# Shaping a minibinder for a YopX domain protein

The target is a YopX protein domain-containing protein from an Acidobacteriota bacterium.

Target sequence: MIVTKKMLDNEYTGNGVLEDEEAGKKIIAQYTKGKHDGISITRFTKAKHGRNVHIAEEWKDGVKHGLHVSCDKNMPGPHDIELSEYENGEKTNFGTHKFDYNDNTFLGHLDKDNNGIGLLICDDQIFVGELVEGIPSPEGEWIDAEIWKYQL

Starting binder: MSKKSKYSLEELKFFVKESKKIIEKNKTDSPVAKAQKSILKLLEVLQKKFPDSPVFEIWAERALRVYKFYLKVLKFLESQ

The two are predicted to dock like this:
Amino acid sequence: MIVTKKMLDNEYTGNGVLEDEEAGKKIIAQYTKGKHDGISITRFTKAKHGRNVHIAEEWKDGVKHGLHVSCDKNMPGPHDIELSEYENGEKTNFGTHKFDYNDNTFLGHLDKDNNGIGLLICDDQIFVGELVEGIPSPEGEWIDAEIWKYQL
Amino acid sequence: MSKKSKYSLEELKFFVKESKKIIEKNKTDSPVAKAQKSILKLLEVLQKKFPDSPVFEIWAERALRVYKFYLKVLKFLESQ
Repeated sequence: MIVTKKMLDNEYTGNGVLEDEEAGKKIIAQYTKGKHDGISITRFTKAKHGRNVHIAEEWKDGVKHGLHVSCDKNMPGPHDIELSEYENGEKTNFGTHKFDYNDNTFLGHLDKDNNGIGLLICDDQIFVGELVEGIPSPEGEWIDAEIWKYQL
Repeated sequence: MSKKSKYSLEELKFFVKESKKIIEKNKTDSPVAKAQKSILKLLEVLQKKFPDSPVFEIWAERALRVYKFYLKVLKFLESQ
């Protein structure tokens, strides 16, 4: 079913494909009363200037609720994946986390003070264990990141 | 992380192994498949380094959630 913005304004309920030519994207999603409700998949229809973003996410009554996963092929190596979890429109602590002060990616549970447990993905190594205020705990372990870098 | 796993350790190990097979057989360019593959790598490391840790069980349940989402996405796309 082809879905238009006008149909959503008229509280369309059902599945369908919305093509947004101005944004260069195609949205395959479930709707209830014109709002996202269930699965939503976004693919960019034009990869101009290397843009290659694919998104899969869960919605409930017009707000993000559940998992959000995207990949951006313009980012190098293990940093091309974004995983987030939402509850009633609010992010939880689970997912991929970026830092303002370096290019590392943390996959795991991380609170607002950068305390948590998971994988810290660096250029040459992956740390497995706890972060305390963004610092790898000495009780964790560093492993070779070269294999991981090409597999993400 | 106060909540214990609903699954036994053996069930979680079996799930990890089976989900890896399914993800590897499905070669679609799916962001959910890539995320699941990354989580499976994490679980392999945790299982080897911390085999009896609650950390593994918590992560295995998160991997199951991502895998269930992957299956929902596949079923949704097949119905379109």

Every structure and outcome here comes from computational prediction, not from measurement.

## Step 1: F69H

The binder's F69, in helix 3, rests against target residues I39, A56, E57, E58, L67 and V69. Histidine here is predicted to be strongly deleterious, and the binder no longer docks convincingly. This largely greasy patch probably needs a nonpolar ring.

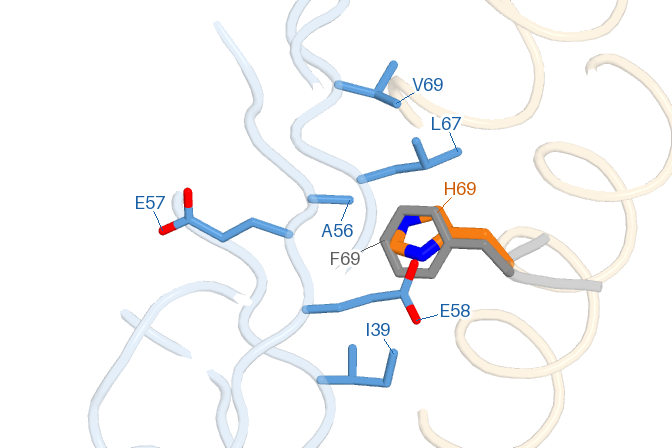
F69H beside target I39, A56, L67 and V69, with the old side chain gray, the new one orange and target residues blue. The close-ups each come from a single predicted structure, whose polar contacts are dashed; a bond that most other predictions lack is treated as absent in the text.

## Step 2: P31S

P31, in binder helix 2, touches target H54, I55, A56, S70 and C71. The edit is computed to be neutral and is not kept. Serine still meets H54 and C71, and its hydrogen bond to the H54 backbone may offset the lost packing.

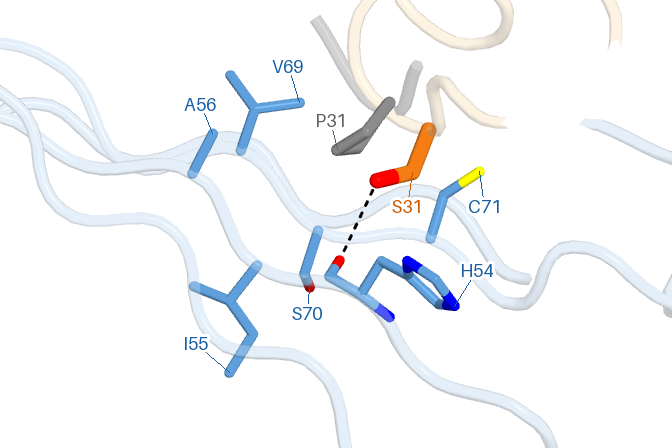
P31S with target H54, I55, A56 and C71.

## Step 3: K49R/I58F/K72E/V73A

In the template, the best design so far, K49 has no steady partner, I58 grazes target H109, K72 pairs with target E58, and V73 touches target I41. The modelled interaction gets weaker, so the edits are dropped.

R49 gains a salt bridge to target E141 and F58 leans on H109. However, E72 puts like charges together, and both A73 and the binder's F76 lose I41. These costs plausibly outweigh the gains.

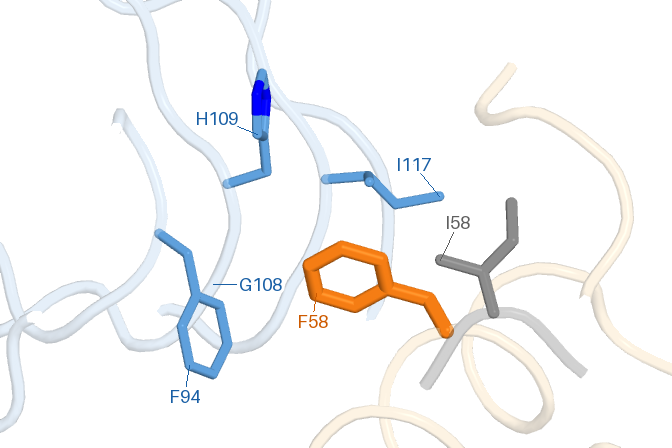
I58F near target F94, H109 and I117.

## Step 4: K34Y

K34, in binder helix 2, lies against target C71. Tyrosine is predicted to make no real difference, and lysine stays. The ring reaches target K73 as well as C71, apparently to little effect.

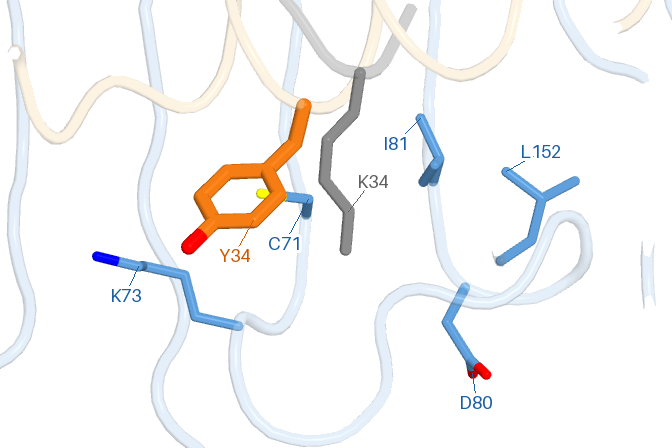
K34Y with target C71 and K73.

## Step 5: L42R

Further along helix 2, L42 contacts target L119. The modelled interaction holds steady, leaving the template unchanged. R42 and the binder's V45 now meet target W148, perhaps trading one contact for another.

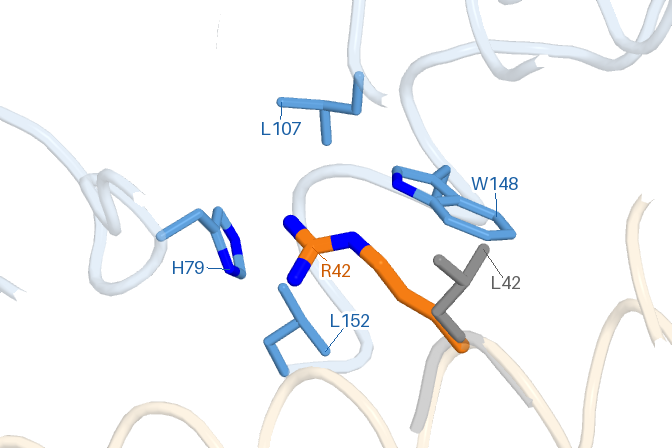
L42R near target L107 and W148, with the old binder laid onto the new pose.

## Step 6: P31M/R62Y/F69R

P31 and F69 occupy the patches described above, while R62 lies against target F94 and hydrogen-bonds to H109. The combination is computed to be highly unfavorable and is discarded. No reliable binding pose emerges. Given step 1, losing F69 could be enough, though the other edits may contribute.

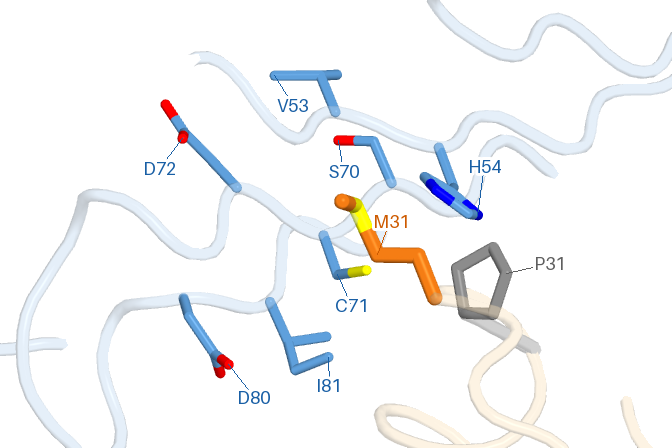
P31M near target H54, S70 and C71, with the variant laid onto the earlier design's pose.

## Step 7: K34Q

This edit again replaces the lysine beside target C71. It is predicted to be beneficial, and the variant becomes the template.

Q34 touches target L152 and the binder shifts, bringing its V32 against target H54 and I55 while breaking the salt bridge from its D29 to target K73. Removing the charge cannot be the whole explanation, since tyrosine did that too. The slimmer glutamine may allow a better seating.

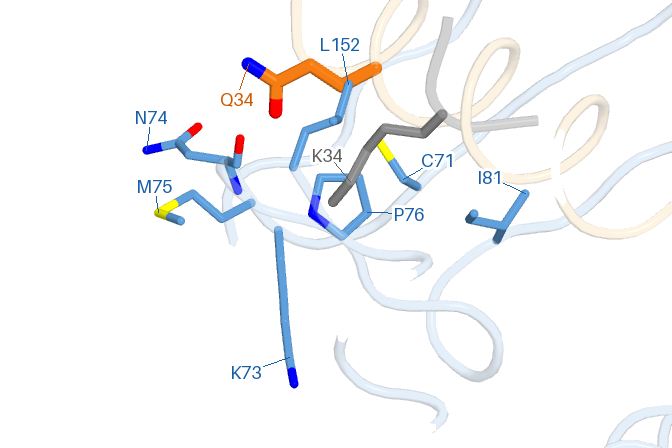
K34Q with target C71, K73 and L152.

## Step 8: S38N/L42Y/W59E/V66Y

In helix 2, S38 hydrogen-bonds to the target's Y150 backbone, and L42 touches L107, L119, I121 and Y150. In helix 3, W59 meets target F94, G108 and I117, and V66 meets L67. The modelled interaction gets stronger, and all four edits carry forward.

The binder shifts again. Y66 spans target L67 and L83 and hydrogen-bonds to the backbone of H68 and S84. Y42 reaches W148, E59 lies against L107 and L119, and N38 makes only glancing contact. Tyrosine's mix of a broad ring and a hydroxyl plausibly suits these strands, but no edit can be credited separately.

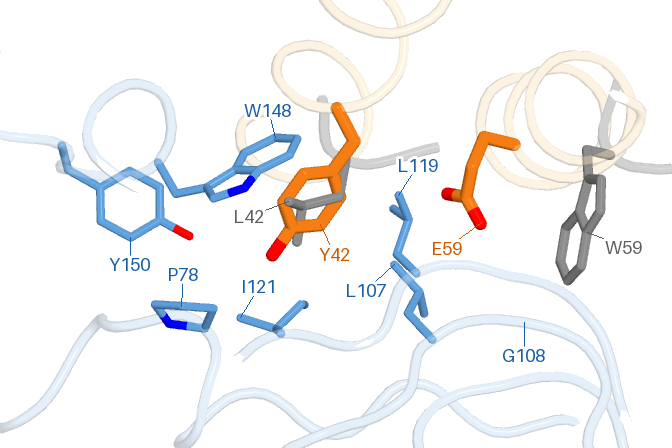
L42Y and W59E among target L107, L119, I121 and W148.

## Step 9: L46K/R65E/Y66L

L46 sits on target L119 and V128. R65 touches L67 and F94 and forms a salt bridge with E85, next to Y66 and its backbone hydrogen bonds. The set is predicted to be severely deleterious and is left behind.

K46 keeps its neighbors but brings charge to a hydrophobic surface. E65 loses the salt bridge, and L66 retains only L67. Any of these could hurt.

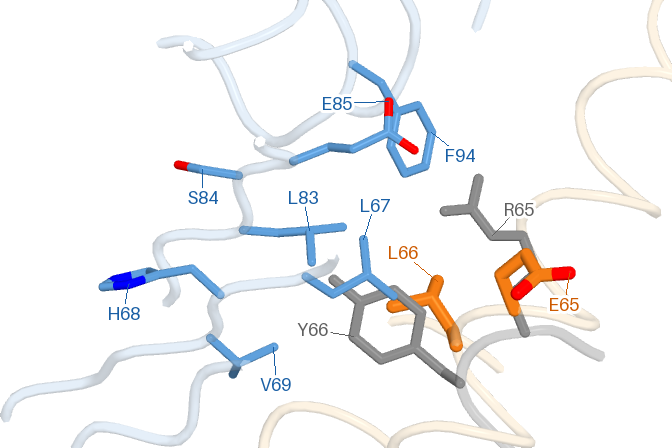
Y66L and R65E near target L67, L83, E85 and F94.

## Step 10: P31D/I58R/R65Q/Y66R

P31 now touches target H54, I55, A56 and V69, and I58 touches H109. R65 holds target E85, while Y66 covers L67 and L83. The modelled interaction gets much weaker, so the template stands.

In a shifted pose, D31 has no steady partner and R58 moves to target I117. Q65 keeps a hydrogen bond to E85, while R66 retains only L83. Putting charges on mostly nonpolar patches is a likely cost.

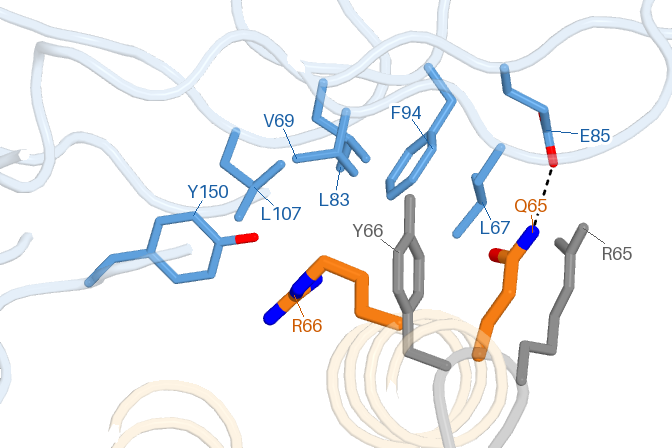
Y66R and R65Q with target L67, L83 and E85.

## Step 11: I39Y/L46F/K72I

The binder's I39 touches target L83, L46 touches L119 and V128, and K72 pairs with E58. These edits are computed to be very unfavorable and are not adopted. With no dependable pose, the cause is uncertain: two larger rings may crowd the interface, and isoleucine cannot form the salt bridge.

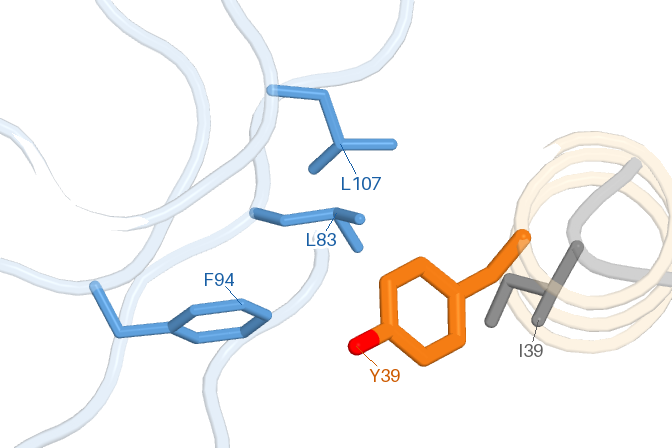
I39Y near target L83, F94 and L107.

## Step 12: I22E

I22, in binder helix 1, has no lasting contact with the target. The edit is predicted to be neutral and is set aside. The pose shifts, but glutamate also stays clear of the target, which probably explains the tolerance.

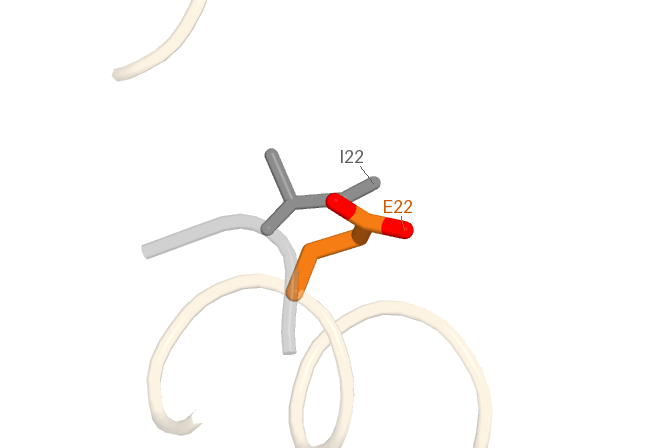
I22E, with no target residue near enough to be drawn.

## Step 13: P31E/P54R/R65I

P31 lies on the target strand around I55, P54 touches target I117, and R65 pairs with E85. The modelled interaction weakens sharply, and the edits are rejected.

The binder moves, leaving E31 against target H54 and N74, with R54 still on I117. I65 keeps L67 and F94 but cannot pair with E85. That loss may matter, as may removing two prolines that could help shape the starts of their helices.

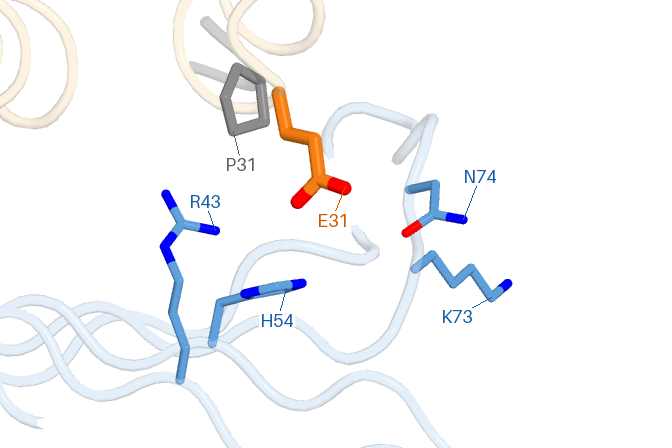
P31E near target H54, K73 and N74, with the old binder laid onto the new pose.

## Step 14: P31K/R62K/Y66L

Here P31 is changed along with R62, which touches target F94 and L107, and Y66, which covers L67 and L83. A strongly deleterious effect is predicted, so nothing carries forward. No trustworthy pose is found. Y66L also appeared in step 9, making it a suspect, though it is not isolated in either step.

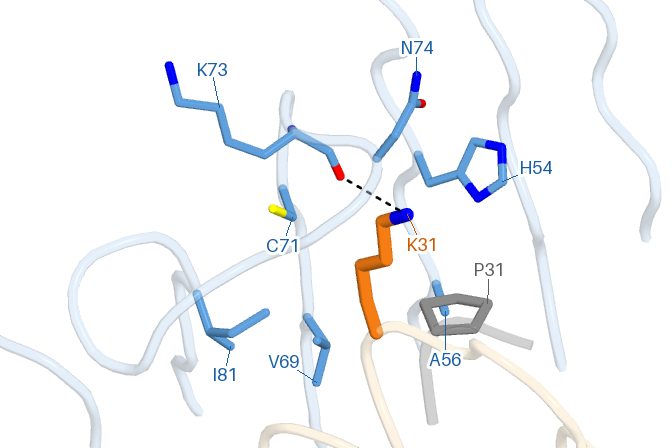
P31K near target H54, A56 and V69.

## Step 15: Y42I/R65K/Y66V/F76I

Y42 touches target L107, L119, I121 and W148, while R65 and Y66 sit around L67. F76 spreads across target N15, I28, A29, Q30, I39 and I41. The result is computed to be far less favorable, and the template is retained.

K65 preserves the salt bridge to E85, but each ring's replacement covers less. I42 loses L107 and I121, V66 loses L67 and its hydrogen bonds, and I76 loses N15, I28 and A29. Small branched side chains probably cannot fill these broad surfaces.

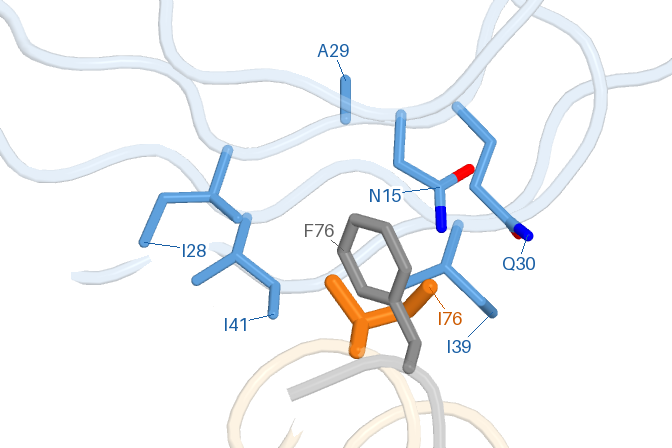
F76I with target N15, I28, Q30, I39 and I41.

## Step 16: I22E/D29W/E59L

I22 is away from the interface. D29, in a binder loop, forms a salt bridge with target K73 and a backbone hydrogen bond with R43, and E59 lies against L107 and L119. The modelled interaction strengthens, and this variant becomes the template.

W29 rests on target H54, C71 and K73, while L59 meets F94 and L119. Since I22E alone was neutral, the gain likely comes from one or both of these. Tryptophan adds contact surface, and leucine suits greasy neighbors better than glutamate does.

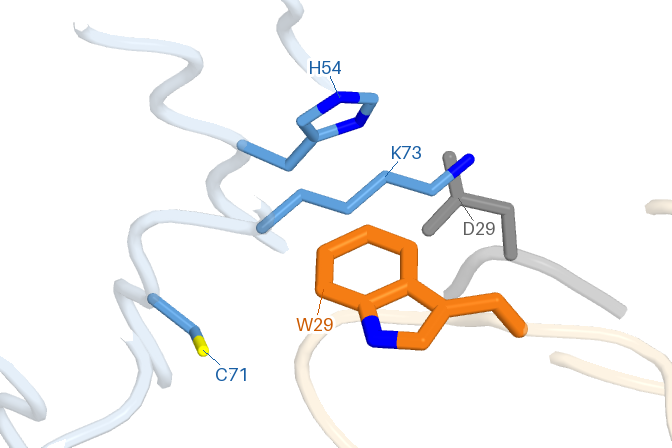
D29W with target H54, C71 and K73.

## What the predictions favor

The best design comes from step 16 and carries I22E/D29W/Q34, with the glutamine from step 7, alongside N38, Y42, L59 and Y66. Its predicted interface is confident and far more favorable than that of the starting binder.

Final binder: MSKKSKYSLEELKFFVKESKKEIEKNKTWSPVAQAQKNILKYLEVLQKKFPDSPVFEILAERALRYYKFYLKVLKFLESQ

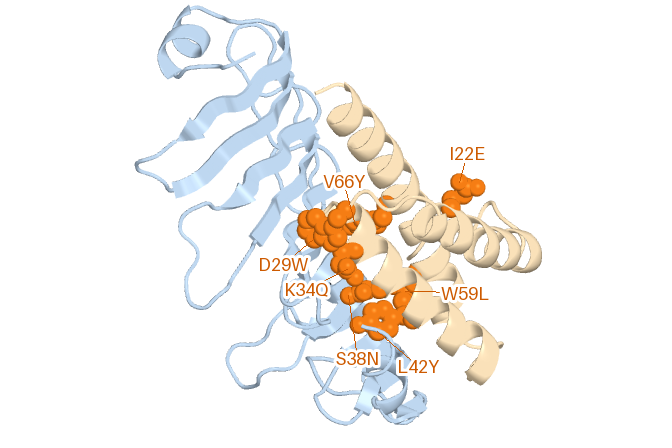
The final complex, with the target pale blue, the binder pale orange and side chains that differ from the start as orange spheres.

The predictions favor aromatic rings spread over the target's strands. F69, on target A56, L67 and V69, has the clearest support, since a single edit there abolishes the modelled pose. Evidence for Y66 on L67 and L83, F76 on I28, I39 and I41, and Y42 on L119 and W148 comes from grouped edits, and position 42 also tolerated arginine early on.

Around this core, the favored binder has leucines at 46 and 59 against target L119, tryptophan at 29 and glutamine at 34 near target C71, and proline at 31, where serine was also tolerated. Positive side chains at 62 and 65 pair with target E85, and another at 72 pairs with E58.

The changes to avoid, judging mostly from combined edits, are shrinking the rings, adding charge at 31, 46, 66 or 69, and placing acids opposite the target's E58 and E85.